Substitutions in a minibinder against a Variovorax DUF1488 protein

The starting design was a helical minibinder of 77 residues, modelled against a DUF1488 domain-containing protein from Variovorax. Nothing here was made or tested in a lab, so the structures and binding effects are all predictions.

Target sequence: MTCEAIHCFDTATVRFAIYPDGFDGPRIIAEISEDALRDLFGARGGGNSLVDACKLHFSLIEARAVERYRTAPSRPVVLAITDFGVPSVQAVEALCA

Starting binder: PSEEEKEYLENLLSYLENGKDWMVKDTAQSIYNGYGKRSGSKRTREKYEKLFETAEEYLREGDKEPLRREIKEIIRQ

A model of the two together, with the target as the first chain:
């Protein structure tokens, strides 16, 4: 568990580090919204609960952040609920087929 | 400080001791933003503003001791 994550009050996010090219490459700072952590990842309450949820689910959150980074490397990576493929009718039907 | 404040301060101390400099800067800023900037107490605002300034000095100069001492003093209050 080497997740580097902190809660940021002003942006209402948890900031975390990703290393898309390995630890010898650049450190990229990404964020995930408090709302995503609460609604999708079970966070309850204040900043330490938000960080804990990020750490508990870090493999998924990191993978999504890396995808966003690689799509647009010059843009900040700020994950919201919509960045996790919130189930649509089509997506739910595909899983159930 | 409240239990929640102490948790953030202990995190800050851990990041300092492990050389996690981006986390030191951003945690000190977050503590100021969450507990200092919004406080009705001038003493509390100045306390956490000073903590952030000391964190910035650490990042420029590399000496952990002033920041370590200040974090521990606040935790003991």
């Amino acid at each position: 568990m080497t997740c580097e994550a902190i809660h940021c009050f002003d942006t209402a996010t948890v900031r975390f580090a990703i290393y898309p090219d390995g630890f010898d490459g650049p450190r990229i700072i990404a964020e995930i919204s408090e709302d995503a952590l609460r609604d999708l990842f079970g966070a309850r309450g204040g900043g330490n609960s938000l960080v804990d949820a990020c750490k508990l689910h870090f493999s998924l959150i990191e993978a999504r952040a890396v995808e966003r980074y690689r799509t647009a490397p010059s843009r900040p990576v700020v994950l919201a609920i919509t960045d996790f493929g919130v189930p649509s009718v089509q997506a739910v039907e595909a899983l159930c087929a | 400080p409240s239990e929640e404040e102490k948790e953030y301060l202990e995190n800050l101390l851990s990041y300092l001791e492990n050389g996690k400099d981006w986390m030191v800067k951003d945690t000190a800023q977050s503590i100021y933003n969450g507990y200092g900037k919004r406080s009705g107490s001038k003493r509390t605002r100045e306390k956490y503003e000073k903590l952030f300034e000391t964190a910035e000095e650490y990042l420029r100069e590399g000496d952990k001791e002033p920041l370590r001492r200040e974090i521990k003093e606040i935790i003991r209050q």

The binder's second helix lay along the target's E4 to D10 stretch, a strand running into a loop. Binder W22 sat among target E4, I6, R15, F16, A17, R27 and I29, with M23, D26, S30, N33 and Y35 following along the helix. The first helix contributed E7, Y8 and Y15, while the binder's loop residues K20 and K37 formed salt bridges with target E4 and D10. Each candidate was compared with the parent sequence, meaning the best design up to that point.

The first candidate was E7D. Binder E7, in the first helix, hydrogen-bonded to target N48 and rested against it. The sequence containing E7D was predicted to bind about as tightly as the parent and was not kept. The shorter aspartate only grazed N48, suggesting that the original hydrogen bond was worth little.

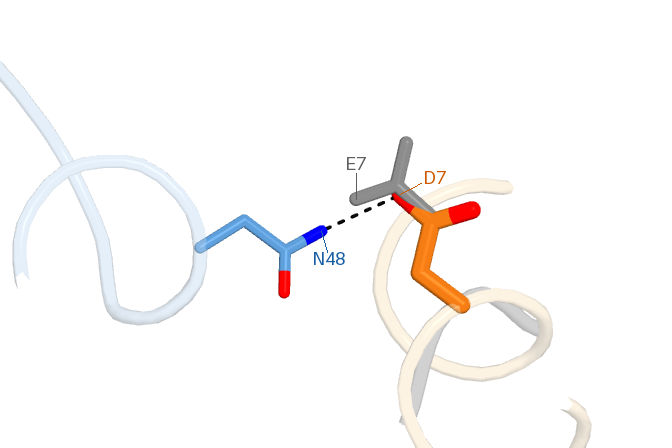
E7D beside target N48, with the old side chain in gray, the new one in orange and target residues in blue. The close-ups each come from a single predicted structure, whose polar contacts are dashed; the text goes by what most predictions agree on, which may be fewer bonds.

Next came M23L+N33M, both in the second helix. M23 lay against target E4, A5 and I6, and N33 against target D10. With these substitutions, binding was likely to be far poorer. No reliable bound arrangement emerged. A branched leucine may have fitted the strand badly, or methionine may have been a poor neighbor for the acidic D10.

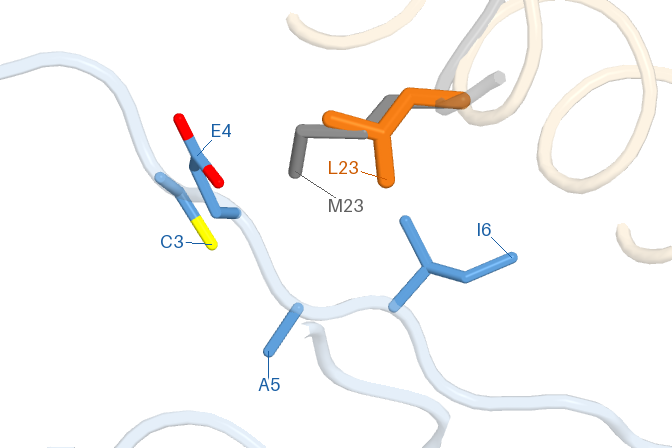
M23L with target C3, E4, A5 and I6.

M23Q then changed only the methionine covering target E4 to I6. Next to the parent sequence, this variant was predicted to bind far worse, and it could not be placed with confidence. Glutamine is nearly as long as methionine but has a polar tip, so this patch probably needed a nonpolar surface as well as reach.

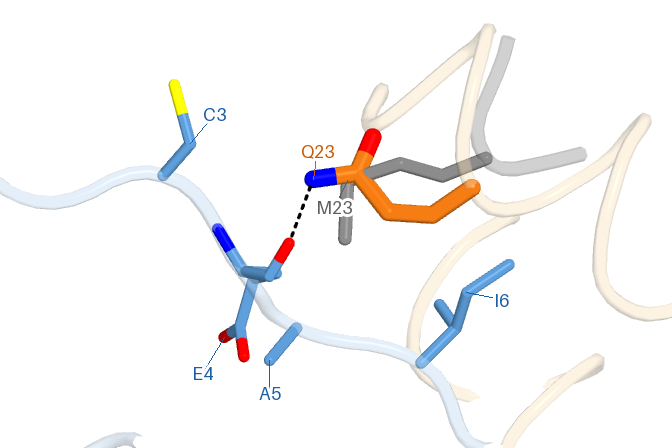
M23Q with target C3, E4, A5 and I6.

E7D+L59V again shortened the glutamate bonded to target N48, and also changed a third-helix leucine with no lasting target contact. For this binder, the pair was predicted to help binding, and it became the parent sequence. D7 again just brushed N48, and V59 stayed off the interface. Since E7D alone had been neutral, the gain presumably came from L59V or the combination, though the contacts did not explain it.

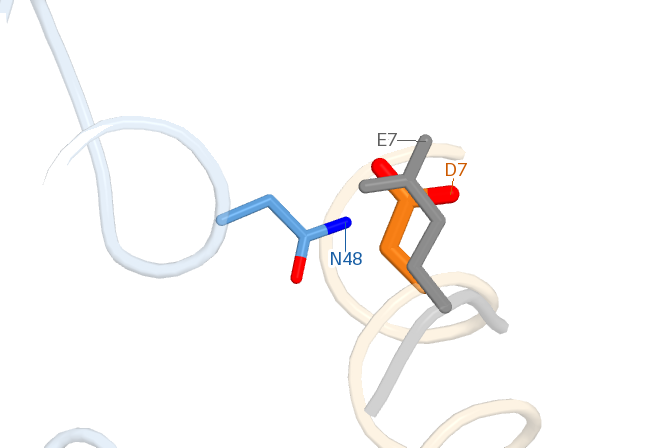
E7D near target N48.

Y8F+M23I followed. In this parent, binder Y8 hydrogen-bonded to target H7 and the backbone of G47 and lay against H7, F9 and G47, while M23 still covered E4 to I6. The sequence containing both was expected to bind much more loosely, and its position on the target was uncertain. Phenylalanine lacks tyrosine's hydroxyl, and isoleucine is shorter and stiffer than methionine, so either could have been responsible.

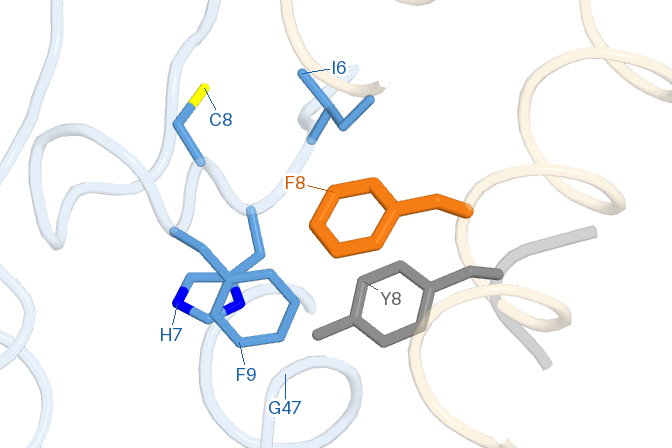
Y8F with target I6, H7, C8, F9 and G47.

Y8M replaced just that first-helix tyrosine, which linked target H7, F9 and G47. Binding was likely to be far poorer with methionine there, and the modelling found no convincing complex. Methionine offers neither a flat ring nor a hydroxyl, so hydrophobic bulk alone seemed insufficient.

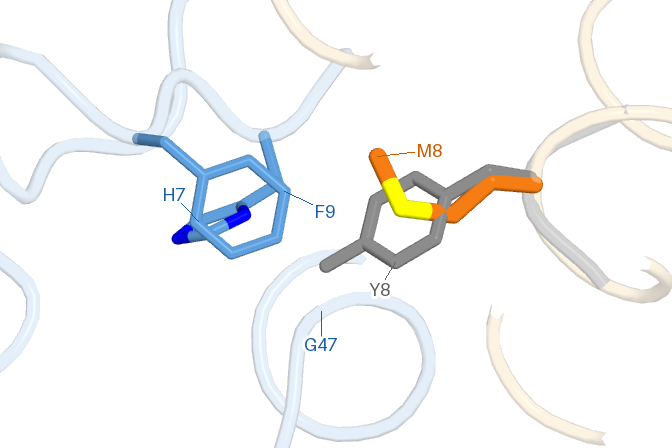
Y8M, overlaid on the earlier design's pose, with target H7, F9 and G47.

S30E+N33R altered neighboring turns of the second helix. S30 hydrogen-bonded to the target backbone at H7 and F9, and N33 both touched and hydrogen-bonded to target D10. Compared with the parent, the variant was predicted to bind far worse, with no dependable placement. Arginine near an aspartate sounds reasonable, but glutamate may have been too large for a spot so close to the backbone. The two effects could not be separated.

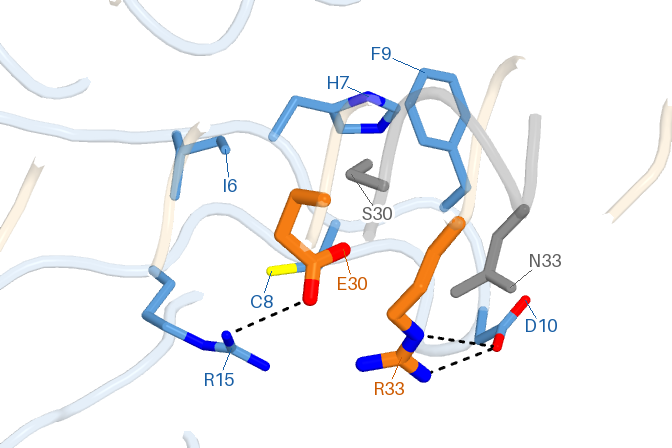
S30E+N33R with target I6, H7, C8, F9, D10 and R15.

Y8F+M23L returned to the tyrosine against target H7, F9 and G47 and the methionine against target E4 to I6. The pair was predicted to hinder binding severely, leaving the binding mode unresolved. Neither substitution was ever tried alone, so the missing hydroxyl and the altered shape at binder position 23 both remained suspects.

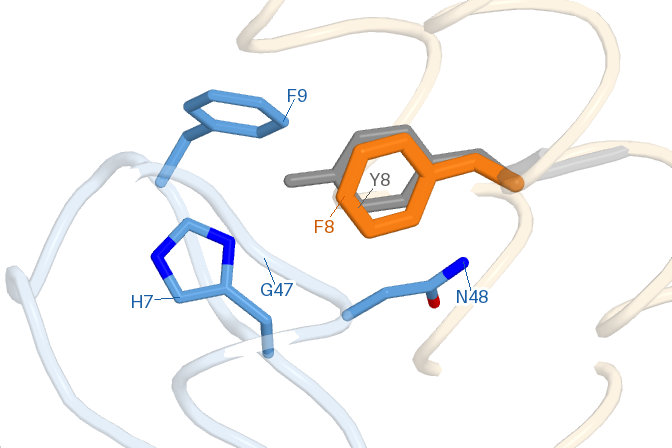
Y8F, superimposed on the earlier design's pose, with target H7, F9, G47 and N48.

N18L+Q29E changed a residue in each of the first two helices, neither in steady contact with the target. The resulting sequence was computed to bind more tightly and took over as the parent. The new residues made no steady contact either. Leucine favors a helix more than asparagine does, so a better-supported fold was possible, but the interface offered no explanation and neither substitution could be credited individually.

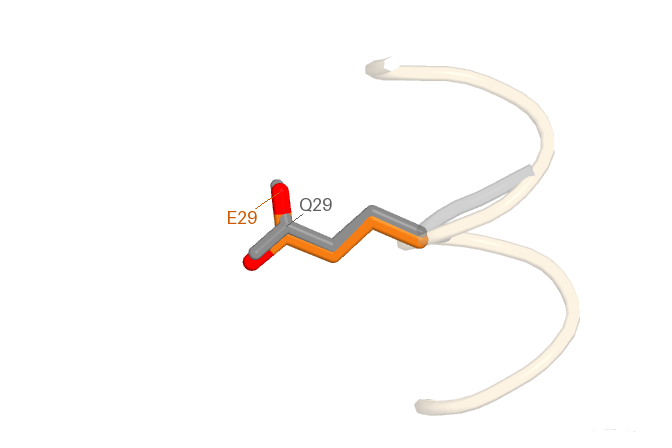
Q29E, with no target residue close enough to be drawn.

R38H changed a binder loop arginine that just skimmed target F9. With histidine there, binding was likely to be comparable, so the parent stayed. H38 had no persistent target contact, and binder W22 lost its hydrogen bond to target E4. Neither contact appeared decisive in this variant.

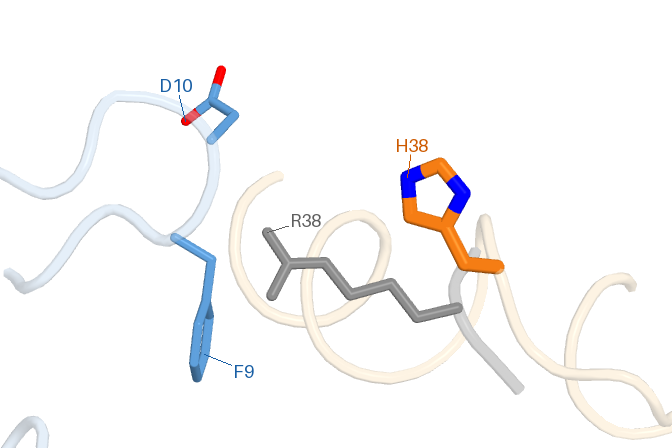
R38H near target F9 and D10.

The next candidate was D26L+S30N. Binder D26 rested on target I6 and formed a salt bridge with R15, while S30 bonded to the target backbone at H7 and F9. Against the parent, this variant was predicted to bind far worse and had no trustworthy docked position. Leucine cannot pair with arginine's charge, and asparagine may have crowded the serine's site, so there were plausible costs at both positions.

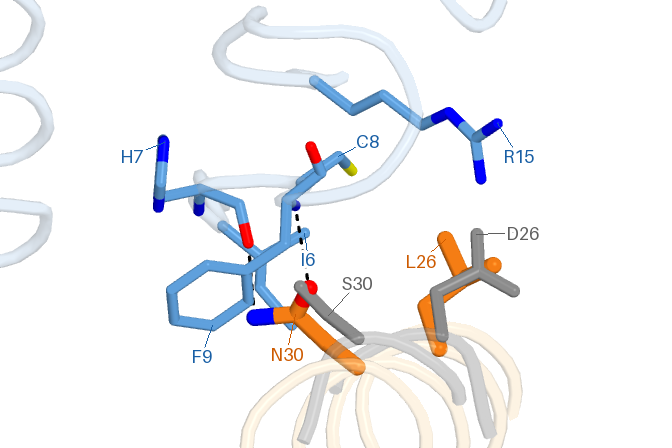
D26L+S30N with target I6, H7, C8, F9 and R15.

K20R+S30T involved the loop lysine paired with target E4 and the serine bonded to the target's H7 and F9 backbone. Together they were predicted to hinder binding greatly. R20 kept the salt bridge, while T30 kept the H7 bond but only pressed against F9. Binder D7 gained a hydrogen bond to target N48, but Y8 lost its bond to G47, N11 its bond to N48, and D26 its contact with I6. Threonine's extra methyl may have nudged the binder out of place, although K20R could not be excluded.

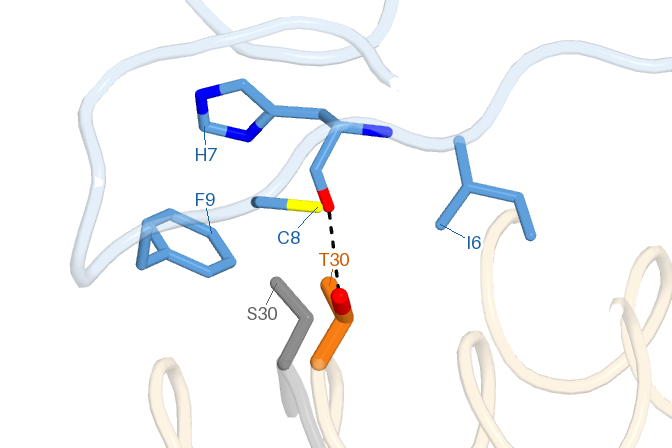
S30T with target I6, H7, C8 and F9.

S14D+D26E combined a first-helix serine that had no regular target contact with the aspartate against target I6 and R15. The sequence containing them was expected to bind far more loosely. D14 stayed clear of the target, E26 retained both contacts, and D7 gained a hydrogen bond to N48. However, binder Y15 left target I6, W22 left R15, and S30 lost its bond to the F9 backbone. The longer glutamate may have pushed its neighbors away, or aspartate may have unsettled the first helix.

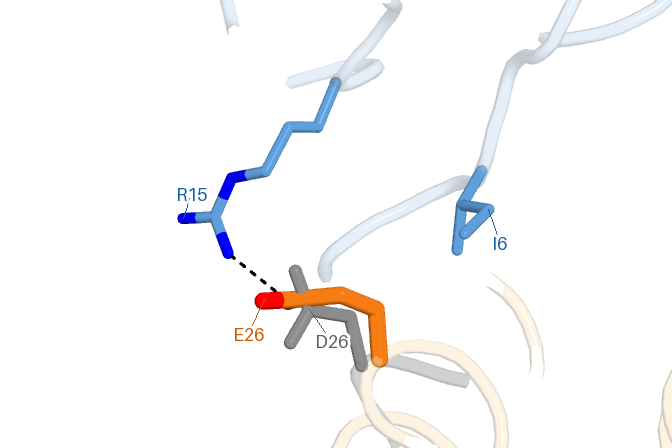
D26E with target I6 and R15.

G34I+R38Y enlarged a second-helix glycine and replaced the loop arginine, each of which only lightly touched target F9. With both made, binding was likely to be far poorer, and no credible complex was obtained. Glycine may have left room that isoleucine filled too tightly. Position 38 had accepted histidine, but that did not clear tyrosine.

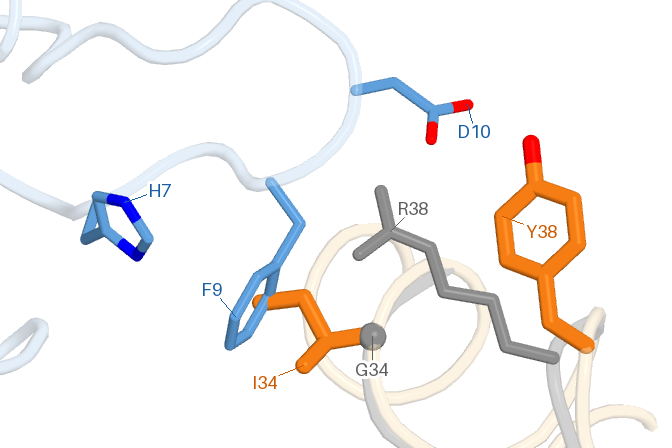
G34I+R38Y, laid onto the earlier design's pose, with target H7, F9 and D10.

M23Q+S30D changed the methionine over target E4 to I6 and the serine bonded to the H7 and F9 backbone. Next to the parent, the variant was predicted to bind far worse, again without a settled position. M23Q alone had done as much to an earlier parent, so this said little about aspartate at position 30.

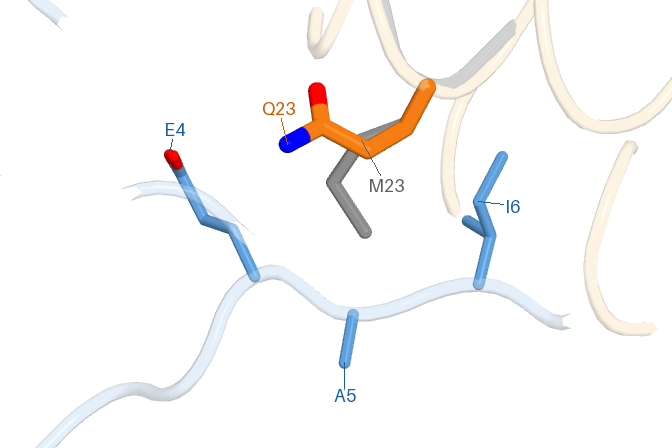
M23Q, overlaid on the earlier design's pose, with target E4, A5 and I6.

N11I replaced a first-helix asparagine that, in this parent, hydrogen-bonded to target N48. For this binder, it was predicted to hinder binding heavily, and the binder could not be reliably positioned. Isoleucine's side chain cannot hydrogen-bond, and its branched bulk probably suited this polar spot poorly.

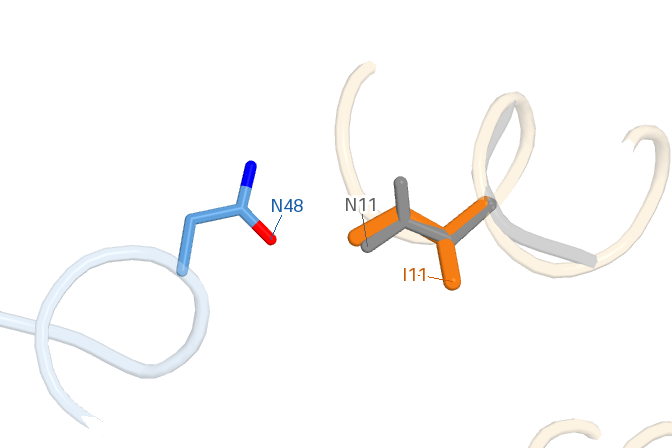
N11I, placed on the earlier design's pose, with target N48.

Y8S shrank the tyrosine that bonded to target H7 and the G47 backbone and lay on F9. The sequence containing it was computed to bind much more loosely. S8 had no stable contact with the target. Binder R38 came to rest on target F9, but Y35 lost F9 and M23 lost A5. A hydroxyl evidently was not enough without the ring's reach and packing surface.

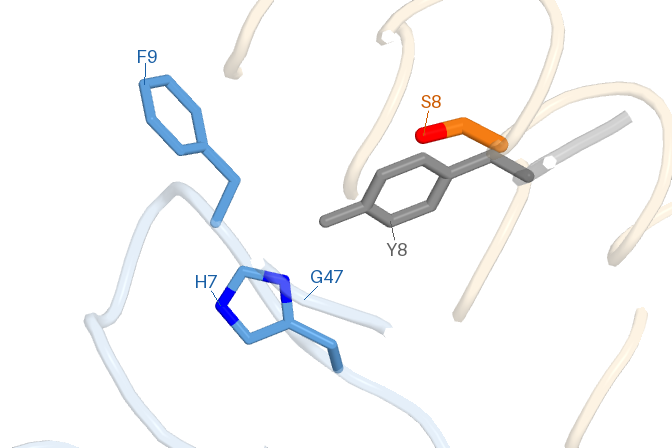
Y8S with target H7, F9 and G47.

Y8Q+S30E altered both that tyrosine and the serine bonded to the backbone of target H7 and F9. With this pair, binding was likely to be far poorer, and the modelled placement was unreliable. Glutamine lacks the ring and glutamate is much larger than serine, which matched earlier results without isolating either.

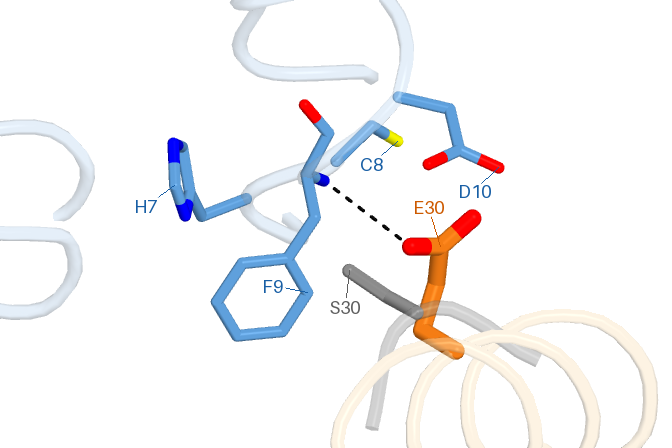
S30E with target H7, C8, F9 and D10.

S14E changed the first-helix serine that made no sustained contact with the target. Relative to the parent, the variant was predicted to bind better, and it was kept. E14 also stayed off the target, so the contacts did not account for the gain. Glutamate favors helices more than serine or aspartate does, which may have steadied the helix carrying Y8, N11 and Y15.

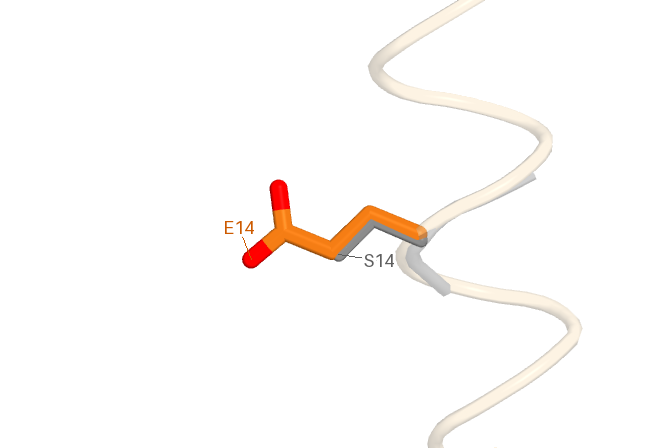
S14E, with no target residue near enough to be shown.

The best design overall was therefore E7D+S14E+N18L+Q29E+L59V. It had a confidently modelled interface and was predicted to bind far better than the starting design.

Final binder: PSEEEKDYLENLLEYLELGKDWMVKDTAESIYNGYGKRSGSKRTREKYEKLFETAEEYVREGDKEPLRREIKEIIRQ

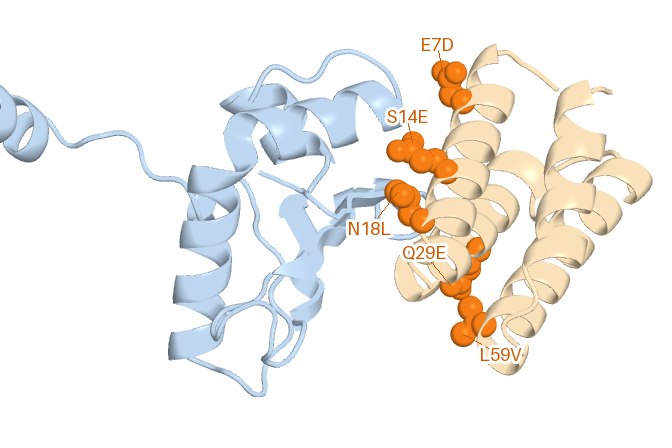
The whole final complex, with the target in pale blue, the binder in pale orange and the side chains that differ from the start as orange spheres.

For this target, the predictions favored keeping the side chains that faced E4 to D10 and N48. On the binder, that meant tyrosine at 8 to span target H7, F9 and G47, a polar asparagine at 11 for N48, and a flexible, nonpolar methionine at 23 over E4 and I6. They also favored a short acid at 26 for R15 and a small serine at 30 for the H7 and F9 backbone, although those positions were only changed in pairs. W22 made the broadest contact, and Y15 and Y35 covered target I6 and F9, but none of them was varied. K20, N33 and K37 supplied charged or polar partners for target E4 and D10.

The predictions argued against removing the ring at 8, putting a polar tip at 23 or a branched hydrophobe at 11, and, less directly, adding bulk at 26, 30 or 34. Binder positions 7 and 38 tolerated aspartate and histidine respectively. The predicted gains all came from candidates that left the close contacts largely alone and changed residues at the edge of the interface or away from it.